How does an antibody grip a helical surface where small nonpolar patches lie among charged and polar side chains? It must cover the patches without stripping water from polar groups that then find no partner. That is the problem posed by this site on a DUF7709 domain-containing protein from Leotiomyceta. All structures and binding changes here are a computer model's predictions, not observations.

Target: MASGPNTDLAALNSAVLGAKMPEITLPDGSKVQTGTVGALLINIRAYNEAYAAGDKGKTAKLEEAMAATLPLLDRVGMFDLFTPDEWIQGANEGRKTVGKLFKEFKAQQSS

Starting antibody Fv: VH: QVQLVQSGAEVKKPGASVKVSCKAFGYNFLVYTIHWVRQAPGQGLEWVGWISPYSGKTNYAQKFQGRVTMTRDTSISTAYMELSRLRSDDTAVYYCARQLLLPKPLDIWGQGTMVTVSS VL: DIQMTQSPSSVSASVGDRVTIACRASESIDDRLNWYQQRPGKAPQLLIYAASDLHSGVPSRFSGSGSGTDFTLTINSLQPEDFATYYCQQSYSSSWTFGGGTKLEIK

In silico complex, binder last:
Amino acid sequence: MASGPNTDLAALNSAVLGAKMPEITLPDGSKVQTGTVGALLINIRAYNEAYAAGDKGKTAKLEEAMAATLPLLDRVGMFDLFTPDEWIQGANEGRKTVGKLFKEFKAQQSS
Amino acid sequence: QVQLVQSGAEVKKPGASVKVSCKAFGYNFLVYTIHWVRQAPGQGLEWVGWISPYSGKTNYAQKFQGRVTMTRDTSISTAYMELSRLRSDDTAVYYCARQLLLPKPLDIWGQGTMVTVSS
Amino acid sequence: DIQMTQSPSSVSASVGDRVTIACRASESIDDRLNWYQQRPGKAPQLLIYAASDLHSGVPSRFSGSGSGTDFTLTINSLQPEDFATYYCQQSYSSSWTFGGGTKLEIK
């Protein structure tokens, strides 16, 4: 196996945060890559700058980075605390993008 | 280097089944939907369906309902398409391609797998 | 299913020419129209999505326009590498469909 979901997040988080972040194991045996929310928030701010500049290459890359967090955010219940619609309805383009990505992610998950 | 690498060419007899693999490299396999598209010799592109690697949920074109099964193994970042009860008009190159999430397009395609159905 | 009709089915042109390819949907698909290029013996490659947005790395001589049912792909100043088959594809409905393709050949 060349890479797994948590391995991909570890590399992405390290690149964004400038520091290696540990993986933790929850009581149910599942694994969580720490630093993911922090990296997401940094990427949202970078997205806003790229969007304002019209840099579609950079917004596309940031969408990939933000989307890579969606399985973890779903597992830990991030959007039970903040609804996707709250993020979509706002004026922050990066948050709107994450909210839209998460709604679509969930739609593909449920039958 | 983001890429999708497919299994090699297959020759099958009518009535058999074929299972094509599509292994993902260089990106988060779980967040990209995998689509399958086929192309008969000298013909256009035909959408077969998609699978979500995260949930395993599938959506098949009506034409293939009942004959196609799409699966994946997340531990090796690989998607599969199995087509059963093959007939000669199933002869085609079968492509996998990824989609970030709707409404995004198919931005990376596999190299294709030739499936030949002949007696 | 939403039917996608491309025209012309083939076109002959010279390097430097401008070519326009049409794609018509049987019902409105808003801007959910994508264009792919397929060179002989190769997999398709994305050119344009959302009717008019160029995919990363695609030369600016390619452009797309339209919404609803009528869409066009325009190639300005054809280059030798542009001789290929072009497909439109709708991603509006849950059942995706491709146009029949337009083969662009060198004169």

Numbering runs sequentially along each chain. Each candidate is built from and compared with the incumbent, the best design so far.

## Candidate 1

Light-chain Asp53 forms a salt bridge with target Lys56, while light-chain Trp96 has no steady contact. Would you expect D53Y+W96Y to loosen the predicted hold?

No, the model tightens it, and this becomes the incumbent. Tyr53 rests against target Lys56, Tyr96 stays unengaged, and heavy-chain Ser55 gains a hydrogen bond to target Gln109. Neither substitution can be credited alone.

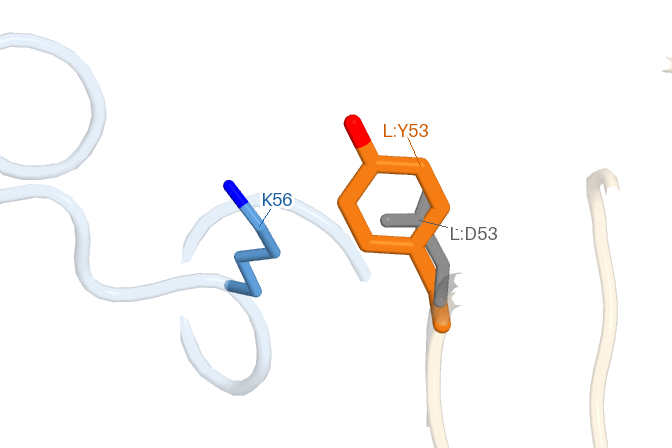
Light-chain D53Y is shown with target Lys56, the old side chain gray, the new orange and the target blue. Here and below, any dashes link polar atoms that lie close in one sampled model; the description keeps to bonds found in a majority of the models.

## Candidate 2

Heavy-chain Leu30 grazes target Pro71 and Phe105, and heavy-chain Arg98 grazes target Glu64. What does L30Y+R98Y do to the interaction?

Predicted binding weakens greatly, with no reliable pose. Ring bulk or the lost positive charge could be responsible.

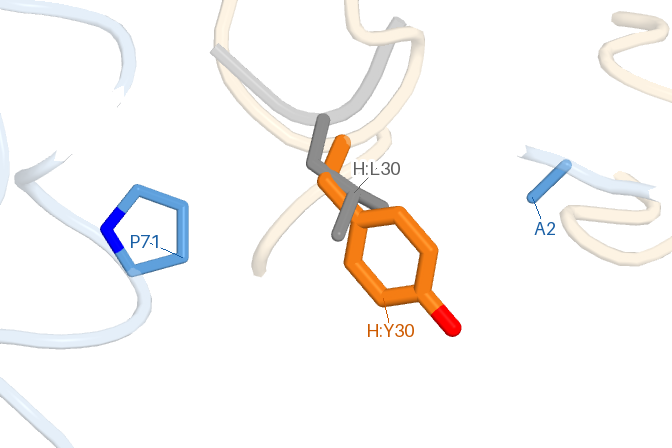
Heavy-chain L30Y is overlaid on the earlier pose with target Ala2 and Pro71.

## Candidate 3

Heavy-chain Asn28 hydrogen-bonds to the target's Ala68 backbone, and heavy-chain Ser52 to target Gln109. Is a colleague right to expect poorer binding from N28D+S52N?

Yes, far poorer in the model, and the pose is uncertain. Aspartate lacks asparagine's side-chain donor, and Asn52 may crowd its neighbours, but these effects cannot be separated.

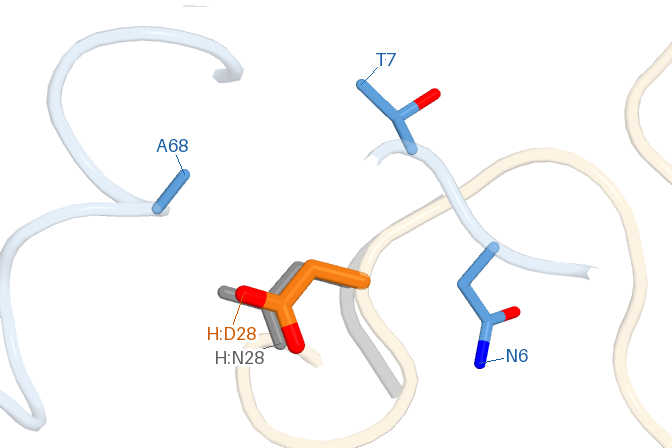
Heavy-chain N28D is overlaid on the earlier pose with target Asn6, Thr7 and Ala68.

## Candidate 4

Heavy-chain Gly26 has no steady contact, while heavy-chain Lys57 lies against target Ser110. Would you expect G26N+K57T to loosen the hold?

Yes, the predicted hold loosens. No dependable pose shows why, though the loop may need glycine's backbone freedom.

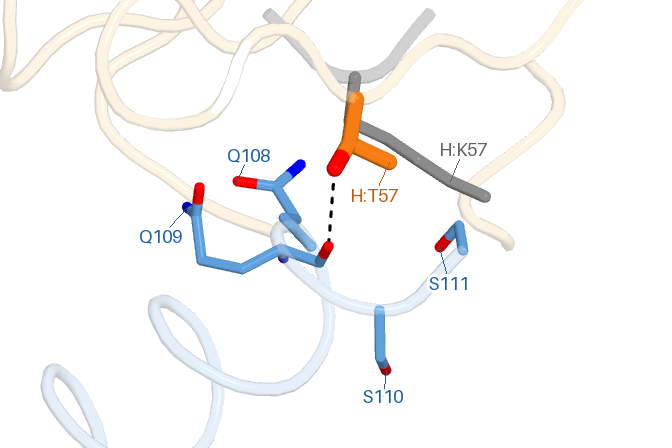
Heavy-chain K57T is shown with target Gln108 through Ser111.

## Candidate 5

Light-chain Ser95 makes no lasting target contact. What does S95R do?

Predicted binding holds about level, and the incumbent stays. Arg95 also finds no partner, which probably explains the result, although the heavy-chain Tyr27 backbone gains a hydrogen bond to target Asp8.

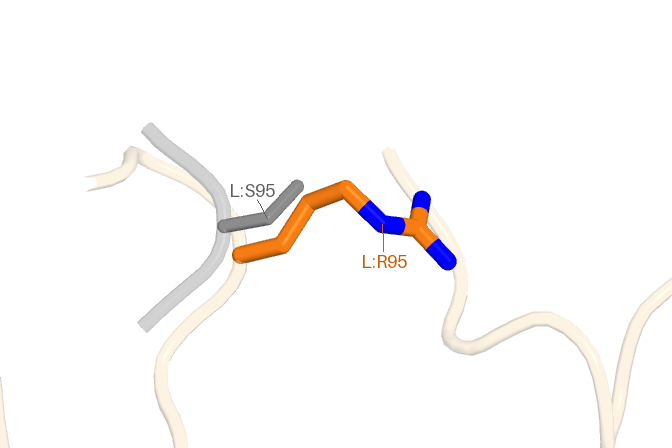
Light-chain S95R is shown with no target residue close enough to draw.

## Candidate 6

Heavy-chain Ser52 hydrogen-bonds to target Gln109. Is it true, as a colleague expects, that S52A binds more poorly?

No, computed binding is comparable, and the incumbent stays. Ala52 only brushes target Gln108 and Gln109, suggesting that the hydroxyl's bond is worth little more than one to water.

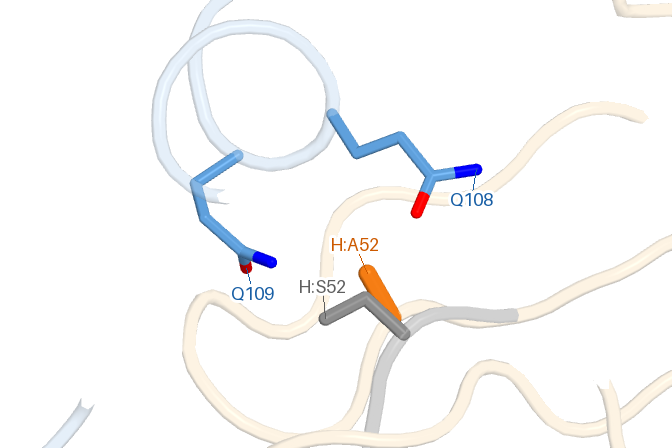
Heavy-chain S52A is shown with target Gln108 and Gln109.

## Candidate 7

Heavy-chain Val31 nestles against target Ala67, Ala68 and Pro71. Would you expect V31Y to loosen the hold?

Yes, the predicted loss is large, and no trustworthy pose emerges. This nonpolar patch probably fits compact valine too closely to admit tyrosine's ring.

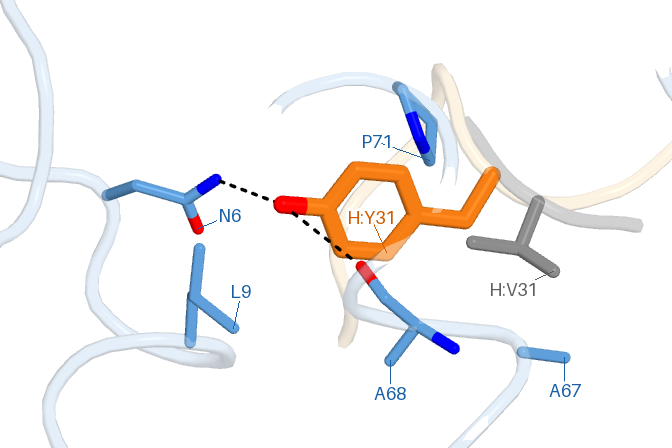
Heavy-chain V31Y is shown with target Asn6, Leu9, Ala67, Ala68 and Pro71.

## Candidate 8

Heavy-chain Tyr54 presses on target Pro71, Phe105 and Gln109 and hydrogen-bonds to target Asp74; heavy-chain Gly26 has no steady partner. What does G26N+Y54N do?

It greatly loosens the modelled interaction and leaves the pose unresolved. Asparagine cannot match tyrosine's surface or reach, a plausible cause, though G26N may contribute.

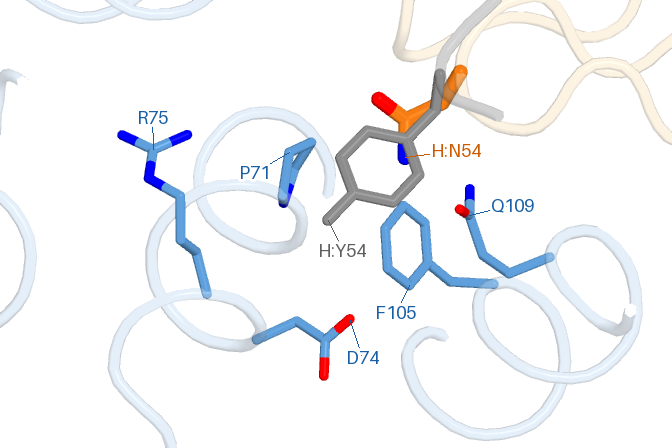
Heavy-chain Y54N is shown with target Pro71, Asp74, Arg75, Phe105 and Gln109.

## Candidate 9

Heavy-chain Gln99 skims target Gln108, and light-chain Tyr53 leans on target Lys56. Is a colleague right to expect poorer binding from heavy-chain Q99E + light-chain Y53D?

Yes, predicted binding is much poorer, without a settled pose. Added negative charge may suit this glutamate-rich site badly, but either substitution could dominate.

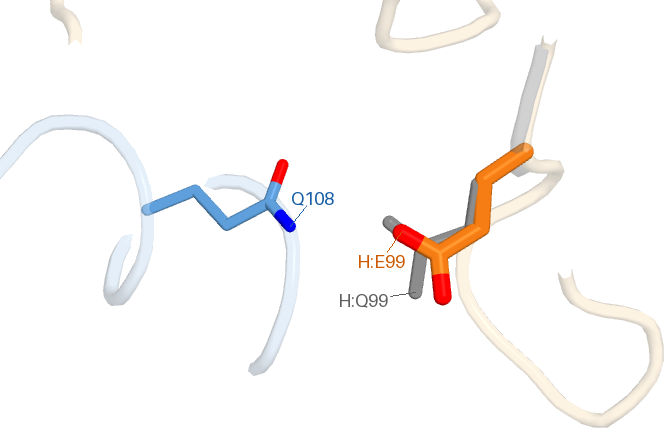
Heavy-chain Q99E is overlaid on the earlier pose with target Gln108.

## Candidate 10

Heavy-chain Asn28 hydrogen-bonds to the target's Ala68 backbone, while heavy-chain Tyr32 touches and hydrogen-bonds to target Glu64. Would you expect N28G+Y32D to loosen the hold?

Yes, the computed hold loosens. Gly28 merely grazes target Asn6, and Asp32 disengages, perhaps repelled by Glu64. Elsewhere, heavy-chain Leu100 leaves target Ala67, and heavy-chain Lys104 moves its salt bridge from target Glu63 to Glu104.

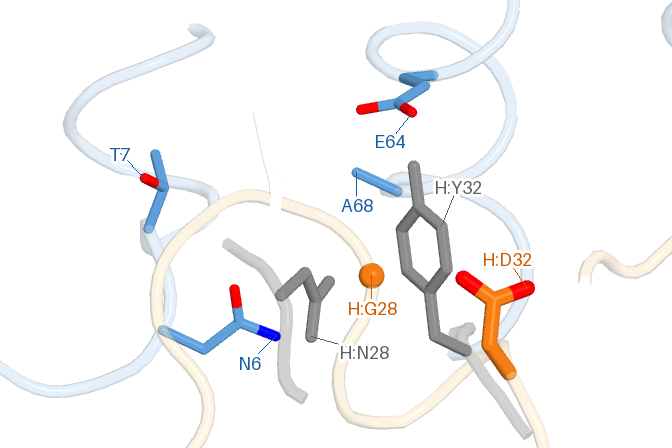
Heavy-chain N28G+Y32D is shown with target Asn6, Thr7, Glu64 and Ala68.

## Candidate 11

Heavy-chain Leu100, in CDR-H3, sits against target Ala67. What does L100T do to the interaction?

It greatly tightens the predicted interaction, giving a new incumbent. Thr100 has no steady contact, but the pose shifts: heavy-chain Asn28 settles against target Pro5 and Ala68, and heavy-chain Leu102 against target Lys100. Heavy-chain Lys104 loses its bridge to target Glu63, and light-chain Tyr53 leaves target Lys56. The smaller, more polar side chain may let the loops seat better.

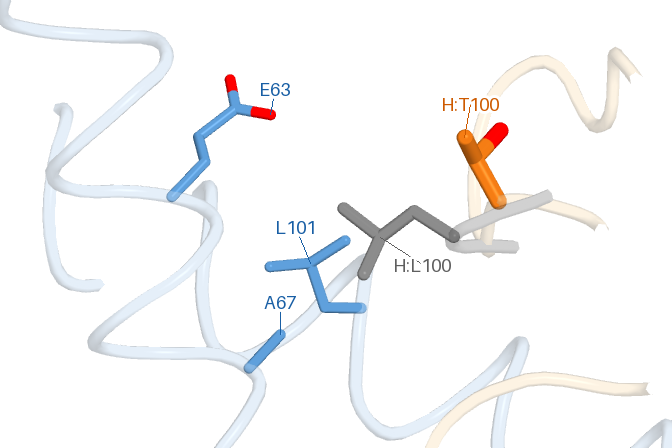
Heavy-chain L100T is shown with target Glu63, Ala67 and Leu101.

## Candidate 12

Heavy-chain Lys57 now rests on target Ser111. Is a colleague right to expect poorer binding from K57R?

No, modelled binding is similar, so the incumbent stays. Arg57 keeps that contact and hydrogen-bonds to Ser111's backbone, but a bond to a probably mobile chain end may add little.

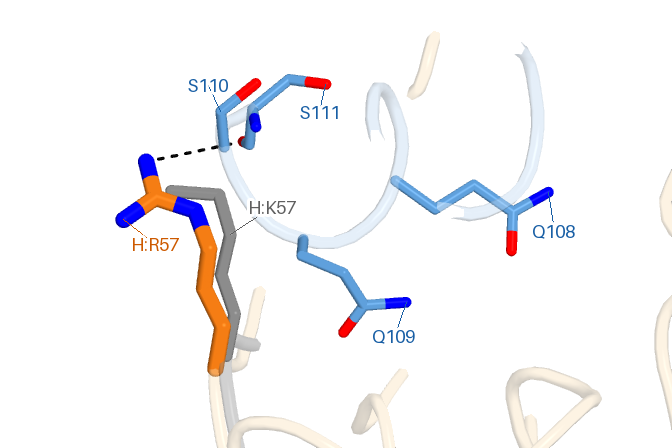
Heavy-chain K57R is shown with target Gln108 through Ser111.

## Candidate 13

Heavy-chain Gln99 still only skims target Gln108. Would you expect Q99E alone to loosen the hold?

Yes, the predicted hold loosens, although Glu99 gains a hydrogen bond to Gln108. Taking a carboxylate out of water, facing a helix that carries target Glu104, may cost more than the bond repays.

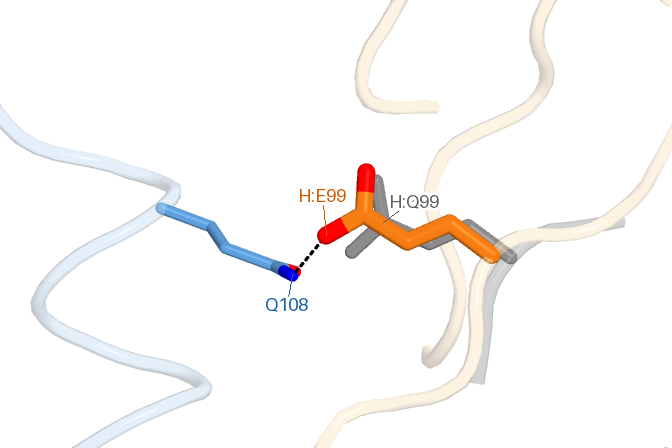
Heavy-chain Q99E is shown with target Gln108.

## Candidate 14

Heavy-chain Lys57 lies against target Ser111. What does K57S do?

Predicted binding hardly changes, and the incumbent stays. Ser57 hydrogen-bonds to Ser111, and heavy-chain Ser55 gains a bond to the target's Gln109 backbone. Neither length nor charge seems essential at position 57.

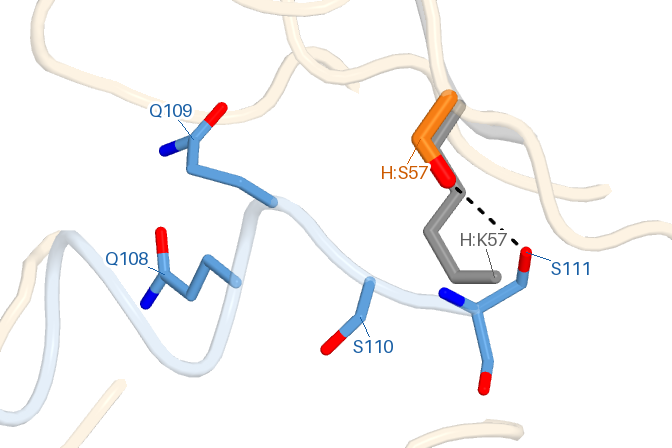
Heavy-chain K57S is shown with target Gln108 through Ser111.

## Candidate 15

Heavy-chain Thr33 hydrogen-bonds to target Gln108, while light-chain Tyr53 now lacks a steady contact. Is a colleague right to expect poorer binding from heavy-chain T33A + light-chain Y53D?

No, predicted binding strengthens, making this the incumbent. Target Gln108 now fits against heavy-chain Ala33 and Ser52 and hydrogen-bonds to the backbones of heavy-chain Val31 and Ala33. Light-chain Asp53 stays unengaged, heavy-chain Tyr32 releases target Glu64, and heavy-chain Asn28 leaves target Pro5. Alanine may make room for the glutamine, though neither substitution is tested alone.

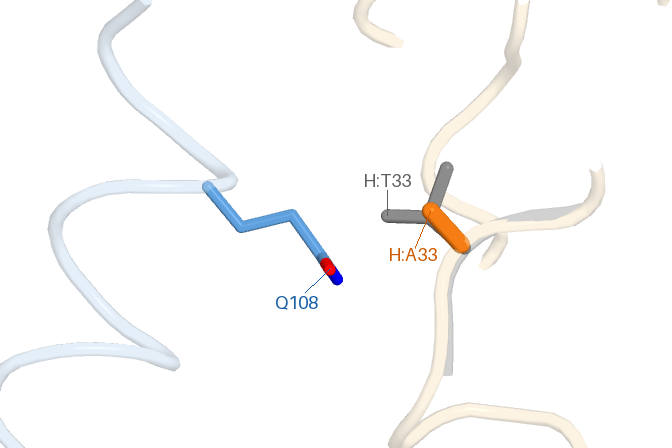
Heavy-chain T33A is shown with target Gln108.

## Candidate 16

Heavy-chain Ala33 meets target Gln108 through packing and a backbone hydrogen bond, and heavy-chain Arg98 forms a salt bridge with target Glu64. Would you expect A33G+R98K to loosen the hold?

Yes, the modelled hold loosens. Gly33 scarcely reaches Gln108, heavy-chain Ser52 no longer rests against it, and Lys98 has no steady partner. The missing methyl group, lysine's shorter reach, or both may be responsible.

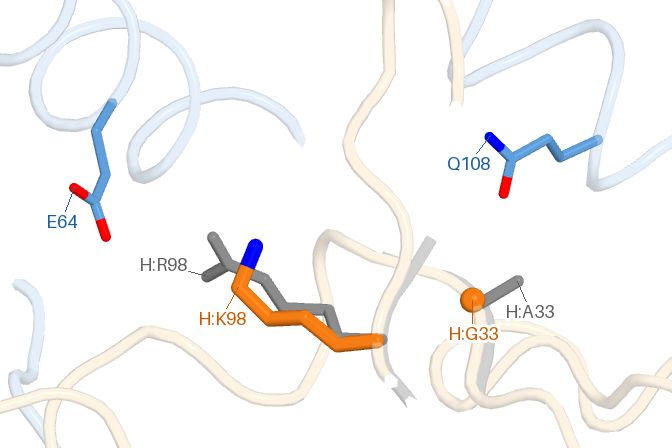
Heavy-chain A33G+R98K is shown with target Glu64 and Gln108.

## What this target wants

Candidate 15 is the overall best, predicted to bind far better than the start. It carries heavy-chain T33A+L100T and light-chain W96Y, with light-chain Asp53 restored.

Final design: VH: QVQLVQSGAEVKKPGASVKVSCKAFGYNFLVYAIHWVRQAPGQGLEWVGWISPYSGKTNYAQKFQGRVTMTRDTSISTAYMELSRLRSDDTAVYYCARQTLLPKPLDIWGQGTMVTVSS VL: DIQMTQSPSSVSASVGDRVTIACRASESIDDRLNWYQQRPGKAPQLLIYAASDLHSGVPSRFSGSGSGTDFTLTINSLQPEDFATYYCQQSYSSSYTFGGGTKLEIK

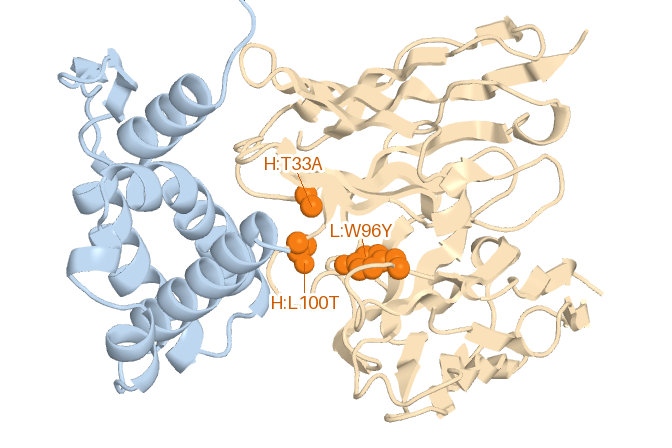
The final complex is shown with the target pale blue, the binder pale orange and side chains differing from the start as orange spheres.

The predictions favor an interface carried by the heavy chain. In CDR-H1, compact Val31 covers target Ala67, Ala68 and Pro71, flanked by aliphatic Leu30 and the amide of Asn28, while small Ala33 accommodates target Gln108. In CDR-H2, aromatic Tyr54 spans target Pro71 and Phe105 and hydrogen-bonds to target Asp74. In CDR-H3, Leu101 and Leu102 cover the target helix from Lys100 to Phe105, while positive heavy-chain Arg98 and Lys104 pair with target Glu64 and Glu104.

Within that chain, the predictions prefer threonine to leucine at 100 and neutral glutamine to glutamate at 99, and they tolerate alanine at 52 and arginine or serine at 57. They argue against a bulky ring at 31. Less certainly, because the substitutions come in pairs, they also disfavor acids at 28 or 32, tyrosine at 30, glycine at 33, and replacing Gly26, Tyr54 or Arg98.